The starting design was an 84-residue minibinder, modelled with two helices and the loop between them resting against the bacterial transcriptional regulator MraZ.

Target sequence: MFRGPSALSLDAKGRMVMPSRFRDALSESCEGKMIVTLDFEGHCLTMHPLPDWQEIEQKLLAMPSLNPATRRLQRMLLGYATEVEMDSNGRVSLPPLLREKVKLDKKVMLVGMGKKLEIWPEDAWSESFQQWMDEGPVRAEELPESVQNLVL

Starting binder sequence: SRKEREHQRIIRRVRNMLALARDMIRNSENYDLSFIEWLLRLALEQIDKSLGDPEVSERSRREFLEHRREALELMGQVEELAAQ

Structure prediction before any mutation:
Amino acid sequence: MFRGPSALSLDAKGRMVMPSRFRDALSESCEGKMIVTLDFEGHCLTMHPLPDWQEIEQKLLAMPSLNPATRRLQRMLLGYATEVEMDSNGRVSLPPLLREKVKLDKKVMLVGMGKKLEIWPEDAWSESFQQWMDEGPVRAEELPESVQNLVL
Amino acid sequence: SRKEREHQRIIRRVRNMLALARDMIRNSENYDLSFIEWLLRLALEQIDKSLGDPEVSERSRREFLEHRREALELMGQVEELAAQ
């Protein structure tokens, strides 16, 4: 399980250093092998340990391909998917095509999202964060009824 | 005025950011120090930008300066934790 944000910088070759709190889990679960692809909306990159991605991949491949929305989803998630590997120094090289697609610059926010990681341009994430600070806490009536009774 | 309302909105945002940073420092084993540092730098940037606005009121200037001192103190605590 990956949790929480980390403010990171990419080097000149598009590599980032994986935070130490994630390195052990990645070495144990997938020997540092991961898949990077686009988010559904194309705003950030997602990164999954290879075994977890293989389950997602099987589900995507089993979906009927005649549906135009399904075919577009397959192109986004499968067509951009690129295997990456964490090196012995904990560095991961992000594919140039994917960095260009989401407009990653030197500064990024790496966000643990449970079973996956997200990689955001820092300025895009910062704008969303400032809005959250301005808006205050989420109110229960804004949530689906299935979650409105969660104790936080 | 319109400018005073804008500065007061930024002051509230900064206050919330500093409260979050203080809580994260108190529970620092649960958070990446890089994010706490990022949060404090963001707050300082907004404070310094607002202090540079010639239309900032004397009231808002005093509040920004108070929060600036607090942000710098918290940044020092983060740096001390990172050195451990």
């Amino acid at each position: 399980m990956f949790r929480g944000p980390s403010a990171l910088s990419l080097d000149a070759k598009g590599r980032m250093v994986m935070p130490s709190r994630f390195r052990d889990a990645l070495s144990e679960s997938c020997e540092g092998k991961m898949i990077v692809t686009l988010d559904f909306e194309g705003h950030c990159l997602t990164m999954h340990p290879l075994p977890d991605w293989q389950e997602i991949e099987q589900k995507l491949l089993a979906m009927p391909s005649l549906n135009p929305a399904t075919r577009r989803l397959q192109r986004m998630l499968l067509g951009y998917a690129t295997e990456v590997e964490m090196d012995s120094n904990g560095r991961v090289s992000l594919p140039p095509l994917l960095r260009e697609k989401v407009k990653l610059d030197k500064k990024v926010m790496l966000v643990g999202m449970g079973k996956k990681l997200e990689i955001w341009p820092e300025d895009a994430w910062s704008e969303s964060f400032q809005q959250w600070m301005d808006e205050g806490p989420v109110r229960a009536e804004e949530l689906p009824e299935s979650v409105q009774n969660l104790v936080l | 005025s319109r400018k005073e309302r804008e500065h007061q909105r930024i002051i509230r945002r900064v206050r919330n950011m500093l409260a979050l940073a203080r809580d994260m420092i108190r529970n620092s084993e649960n958070y990446d120090l890089s994010f706490i540092e990022w949060l404090l730098r963001l707050a300082l940037e907004q404070i310094d930008k607002s202090l540079g606005d010639p239309e900032v009121s004397e009231r808002s200037r005093r509040e920004f300066l108070e929060h600036r001192r607090e942000a710098l103190e918290l940044m020092g605590q983060v740096e001390e934790l990172a050195a451990q």

The binder's first helix laid Arg13, Asn16, Met17 and Leu20 along a helical stretch of the target, from Phe129 to Asp134. In the loop, Asp32 reached the target's Ser6 and Arg21. The second helix presented Ser34, Phe35, Trp38, Leu39, Leu42 and Gln46 to a surface running from MraZ's Pro5 and Ala7, across Met109, to Gln130.

Every structure and effect described here was computed, with outcomes judged from predicted interfaces, and none was measured. Each mutant carried one substitution and was compared with the reference, meaning the best design up to that point.

## Mutant 1: D32W

Putting tryptophan in the binder's loop, D32W, ranked far worse than the starting design. Asp32 had formed a hydrogen bond with the target's Ser6 and a salt bridge with its Arg21. A bulky, neutral indole cannot supply that charge pairing, which may be why the mutant could not be placed reliably on MraZ.

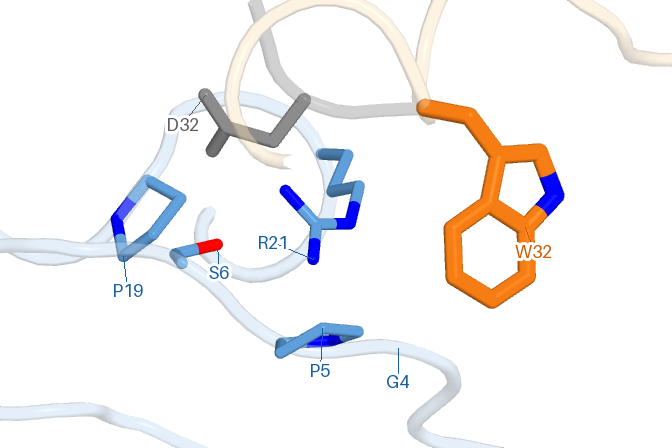
D32W, with the old side chain in gray, the new one in orange, and target residues including Ser6 and Arg21 in blue. Throughout, dashed lines are the polar contacts of just the one model drawn; only those that persist from model to model count as bonds in the text.

## Mutant 2: M17R

M17R, in the first helix, was predicted to be severely damaging. Met17 had rested against the target's Met133, one flexible nonpolar side chain on another. With arginine the model found no convincing arrangement, plausibly because a charged group is costly to bury in such a greasy spot.

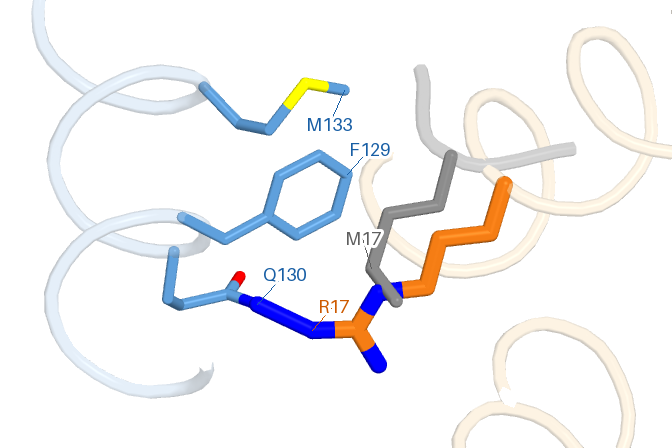
M17R beside the target's Phe129, Gln130 and Met133.

## Mutant 3: R13N

One helical turn earlier, R13N came out far behind in the prediction. Arg13 had lain along the target's Gln130, hydrogen-bonded to it, and formed a salt bridge with Asp134. The mutant's position on the target was uncertain, but asparagine has no charge and is probably too short to do the same work.

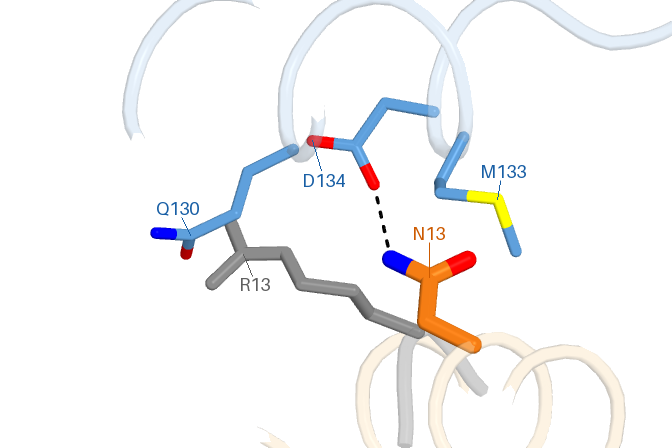
R13N with Gln130, Met133 and Asp134 of the target.

## Mutant 4: D32A

Trimming the loop aspartate with D32A ranked worse. Alanine still touched the target's Ser6, but the hydrogen bond to that residue and the salt bridge to Arg21 were gone. Since alanine adds no bulk, this suggested that the carboxylate itself mattered, and that tryptophan had paid an extra price for its size.

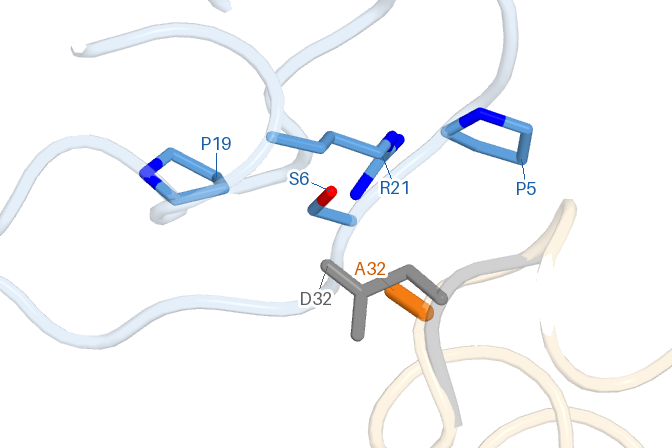
D32A near the target's Pro5, Ser6, Pro19 and Arg21.

## Mutant 5: L42T

L42T, in the second helix, was predicted to be tolerated, with no real gain or loss. Leucine had leaned on the target's Gln130, whereas the shorter threonine only grazed Ser126 and Gln130. The binder's Trp38 also lost its hydrogen bond to the target's Glu122, so neither interaction seemed essential. The starting design remained the reference.

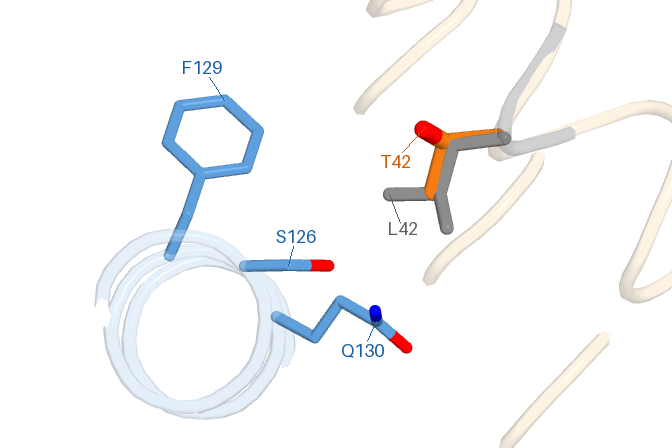
L42T facing Ser126, Phe129 and Gln130 on the target.

## Mutant 6: L39P

With L39P, the binder was less likely to bind, by the model. Leu39 had sat against the target's Phe129, and the mutant gave no trustworthy complex to compare with it. Proline lacks the backbone NH that a helix uses for hydrogen bonding, so disruption of the second helix was a reasonable explanation.

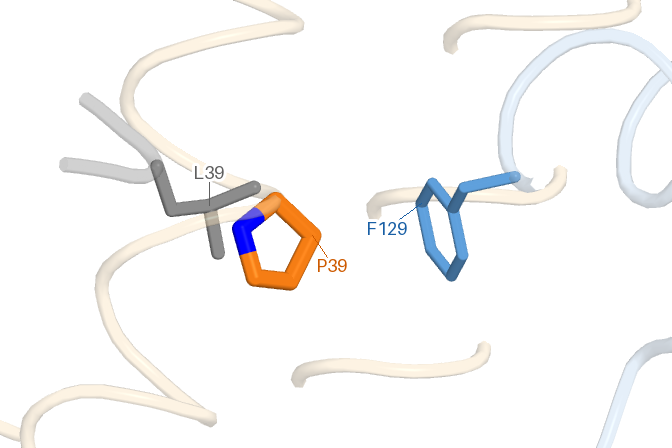
L39P and the target's Phe129.

## Mutant 7: N16H

The first-helix substitution N16H ranked about level with the reference and was not kept. Like asparagine, histidine donated a hydrogen bond to the backbone of the target's Met133, so either donor appeared to serve. Elsewhere, the bond between the binder's Gln46 and the target's Gln130 disappeared without an evident net cost.

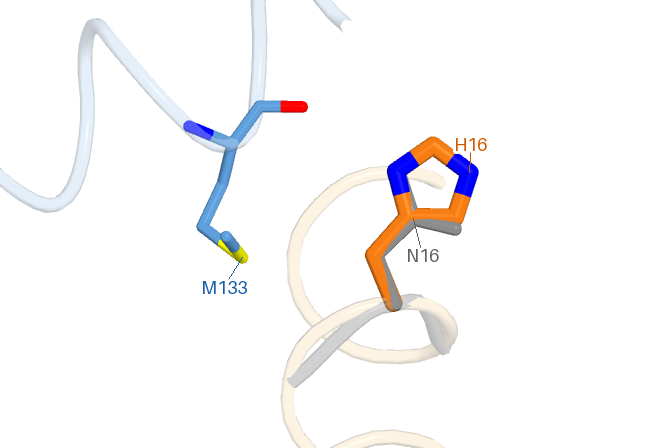
N16H next to Met133 of the target.

## Mutant 8: M17I

M17I came out roughly even in the prediction. Isoleucine preserved the contact with the target's Met133 and also reached Phe129, a ring that gained the binder's Leu42 as a neighbour while losing Phe35. Unlike arginine, isoleucine kept this patch nonpolar, which probably explained the tolerance. Methionine stayed in the reference.

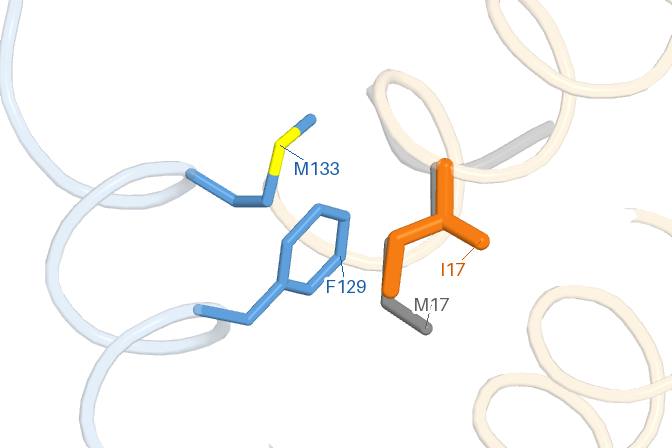
M17I alongside the target's Phe129 and Met133.

## Mutant 9: Q46N

Shortening a second-helix amide by one methylene group, Q46N, was predicted to be advantageous. Asn46 hydrogen-bonded to the target's Gln130 just as glutamine had. Meanwhile, the binder's Met17 gained contact with the target's Phe129, and Trp38 gave up its hydrogen bond to MraZ's Glu122. A shorter side chain may make the same bond with less loss of freedom, though the contacts did not settle the cause. This mutant became the reference.

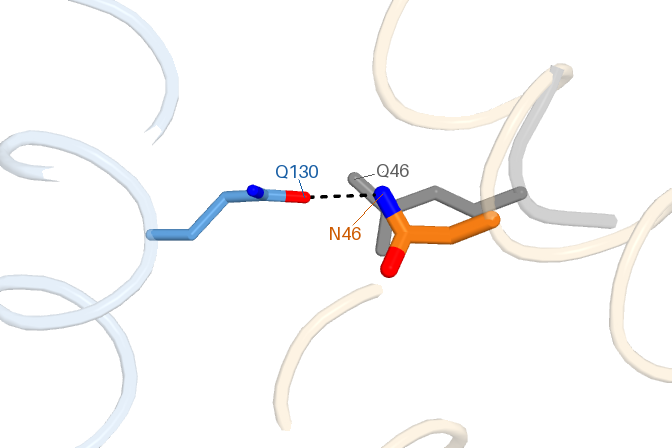
Q46N with the target's Gln130.

## Mutant 10: M17N

M17N ranked far worse than the new reference. Methionine had by now been nestled among the target's Phe129, Gln130 and Met133, while asparagine made only glancing contact with Phe129 and Met133. Together with the arginine and isoleucine results, this pointed to a need for a substantial hydrophobic side chain at binder position 17.

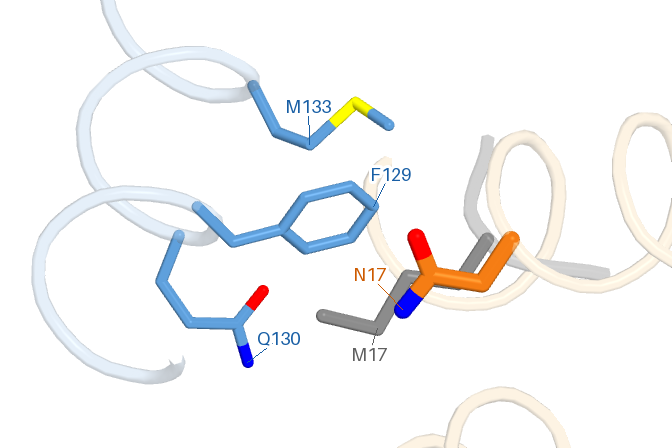
M17N shown with Phe129, Gln130 and Met133 of the target.

## Mutant 11: L42V

By the model, L42V left the binder about as likely to bind as before. Valine maintained leucine's contact with the target's Gln130, and the binder's Arg13 settled against the target's Asp134. As with threonine, a smaller branched residue seemed adequate here, but it offered no advantage and leucine was retained.

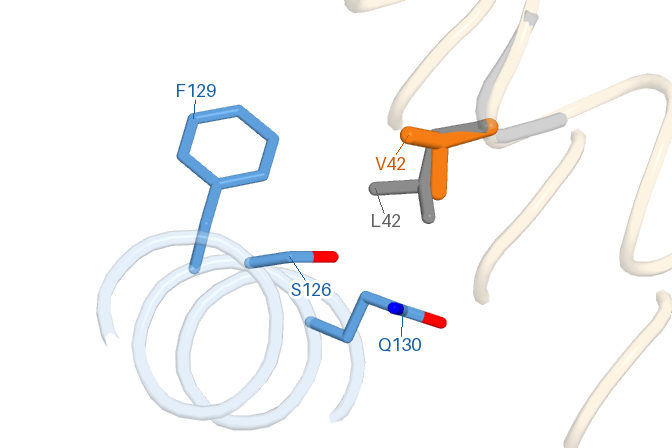
L42V near the target's Ser126, Phe129 and Gln130.

## Mutant 12: N46Y

Replacing the recently introduced asparagine, N46Y, came out far behind in the prediction. Tyrosine still hydrogen-bonded to the target's Gln130, but Gln130 lost both its hydrogen bond with the binder's Arg13 and its contact with Leu42. The binder's Ser34 also stopped resting on the target's Ala7.

New interactions with MraZ's Arg21, Glu122 and Trp125 did not make up the difference. The large ring may have kept its own bond at the expense of the fit around it.

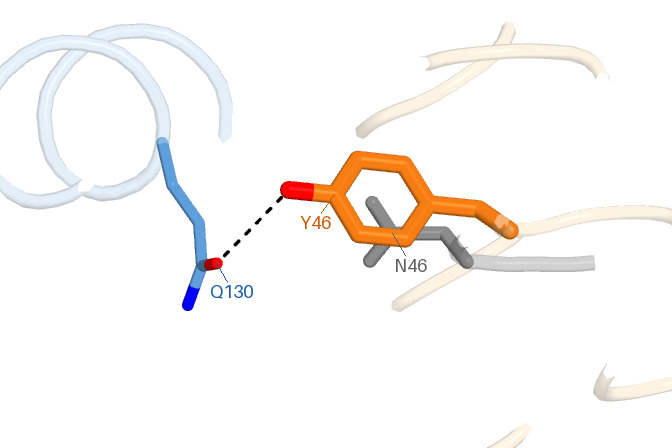
N46Y beside Gln130 of the target.

## Mutant 13: L39A

L39A ranked better than the reference. Despite its size, alanine still touched the target's Phe129, and the binder's Leu42 now reached that ring too. Binder Arg13 added close contact with target Asp134, and binder Trp38 recovered its hydrogen bond to target Glu122. Alanine favors helices, unlike proline, and its small methyl group may have let the two surfaces fit more snugly. Ala39 was carried forward with Asn46.

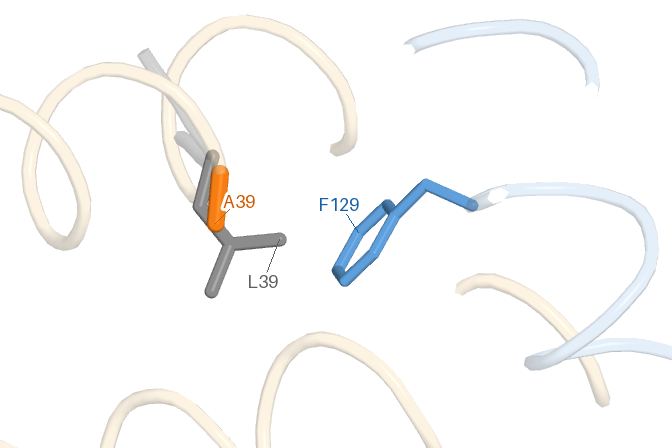
L39A opposite the target's Phe129.

## Mutant 14: S34I

S34I, near the start of the second helix, was predicted to be highly damaging. The serine hydroxyl had hydrogen-bonded to the backbone of the target's Ala7, which isoleucine hardly brushed. The binder's Asp32 and Phe35 also lost their packing against the target's Ser6 and Phe129, respectively. The likely problem was that a larger, nonpolar side chain left the strand's backbone without its polar partner.

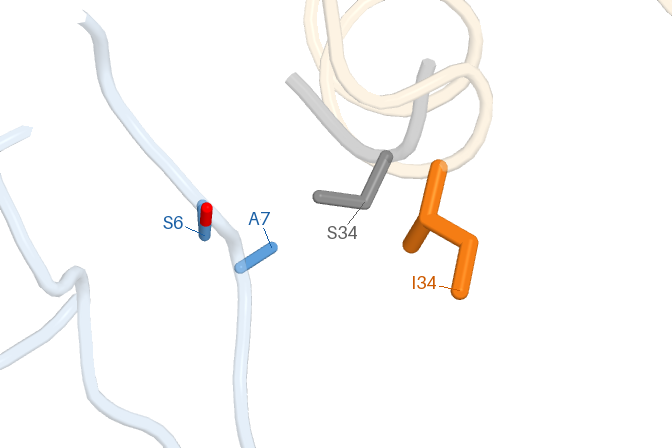
S34I with the target's Ser6 and Ala7.

## Mutant 15: A39Y

The model rated A39Y much less likely to bind. Alanine had fitted against the target's Phe129, but with tyrosine no dependable binding geometry emerged. Crowding was a plausible cause, consistent with the order of preference at this position: alanine first, then leucine, and tyrosine well behind.

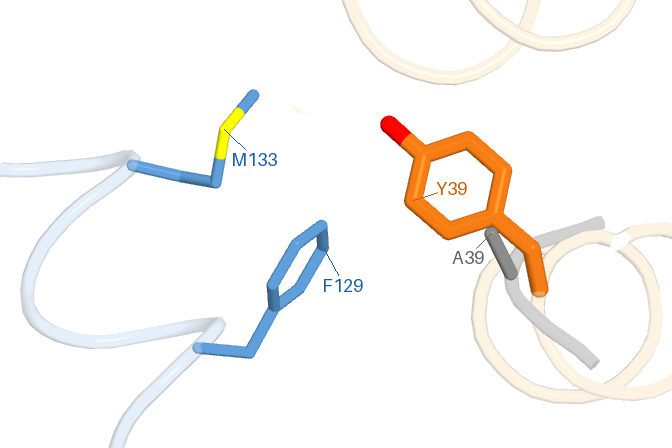
A39Y near Phe129 and Met133 of the target.

## Mutant 16: D32F

Back in the loop, D32F ranked far worse. Phenylalanine lay against the target's Gly4 and Pro5, abandoning aspartate's hydrogen bond to Ser6 and salt bridge to Arg21. The binder's Tyr31 picked up contact with Arg21, but could not replace the charge. Both aromatic residues tried at position 32 fared worse than alanine, suggesting that bulk compounded the loss of the carboxylate.

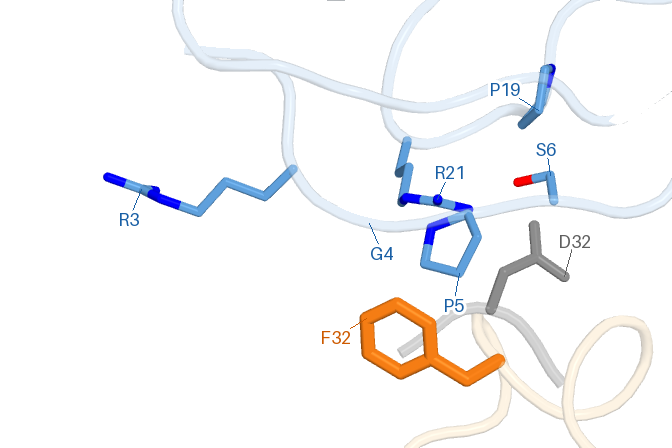
D32F among target residues including Gly4, Pro5, Ser6 and Arg21.

## Mutant 17: W38L

W38L, in the second helix, was predicted to be tolerated, ranking about the same as the reference. Tryptophan had spread across the target's Ala7, Met109, Glu122, Trp125, Ser126 and Phe129, with a hydrogen bond to Glu122. Leucine touched only Met109 and Glu122.

Other binder residues adjusted: Phe35 traded the target's Met109 for Trp125, Leu42 reached its Ser126, and Met17 let go of its Gln130. These shifts may have compensated in part, but they did not fully explain why so broad a footprint was dispensable. The reference kept Trp38.

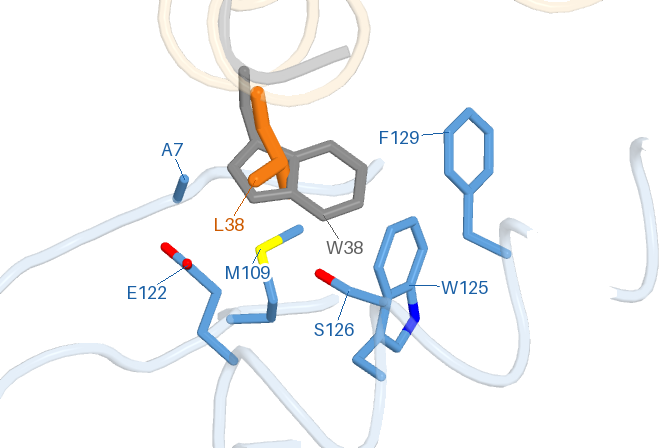
W38L with the target's Ala7, Met109, Glu122, Trp125, Ser126 and Phe129.

## Mutant 18: F35Y

Adding a hydroxyl to a second-helix ring, F35Y, came out ahead in the prediction. Tyrosine kept phenylalanine's contacts with the target's Pro5 and Met109, and exchanged Phe129 for Trp125, to which it also hydrogen-bonded. The binder's Leu42 gained contact with the target's Ser126, while Trp38 lost its bond to MraZ's Glu122. The benefit plausibly came from adding a polar anchor while preserving aromatic packing. Tyr35 was kept.

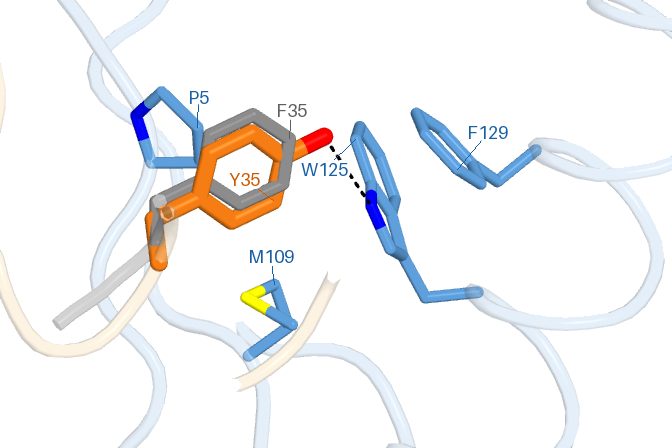
F35Y beside the target's Pro5, Met109, Trp125 and Phe129.

## The final design and what MraZ asked of it

The best design overall combined Q46N, L39A and F35Y. It ranked far better than the start, and its interface was predicted with confidence.

Final binder sequence: SRKEREHQRIIRRVRNMLALARDMIRNSENYDLSYIEWALRLALENIDKSLGDPEVSERSRREFLEHRREALELMGQVEELAAQ

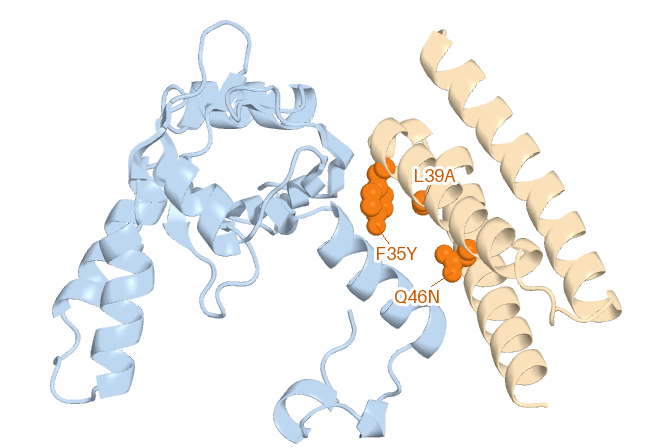
The whole final complex, with the target in pale blue, the binder in pale orange, and side chains that differ from the start as orange spheres.

The predictions favored a nonpolar centre with polar anchors at both ends. At one end, the binder's Asp32 paired with the target's Ser6 and Arg21, and Ser34 bonded to the backbone of target Ala7. At the other, binder Arg13 engaged target Gln130 and Asp134, with binder Arg9 also bridging to Asp134 in the final model. A short amide at binder position 46 did best of the residues tried there opposite Gln130.

In the centre, the model preferred methionine or isoleucine at binder position 17 against the target's Phe129 and Met133, a small helix-forming residue at 39, and a tyrosine at 35 able to hydrogen-bond to target Trp125. Binder positions 16, 38 and 42 were more forgiving, at least toward the few replacements tried.

The predictions argued against removing the charges at binder positions 13 and 32, making 17 polar or charged, replacing the hydroxyl at 34 with a bulky hydrophobic group, or putting proline into the second helix at 39. They also disfavored aromatic rings at 32, 39 and 46, all places where a smaller side chain with suitable chemistry ranked far better.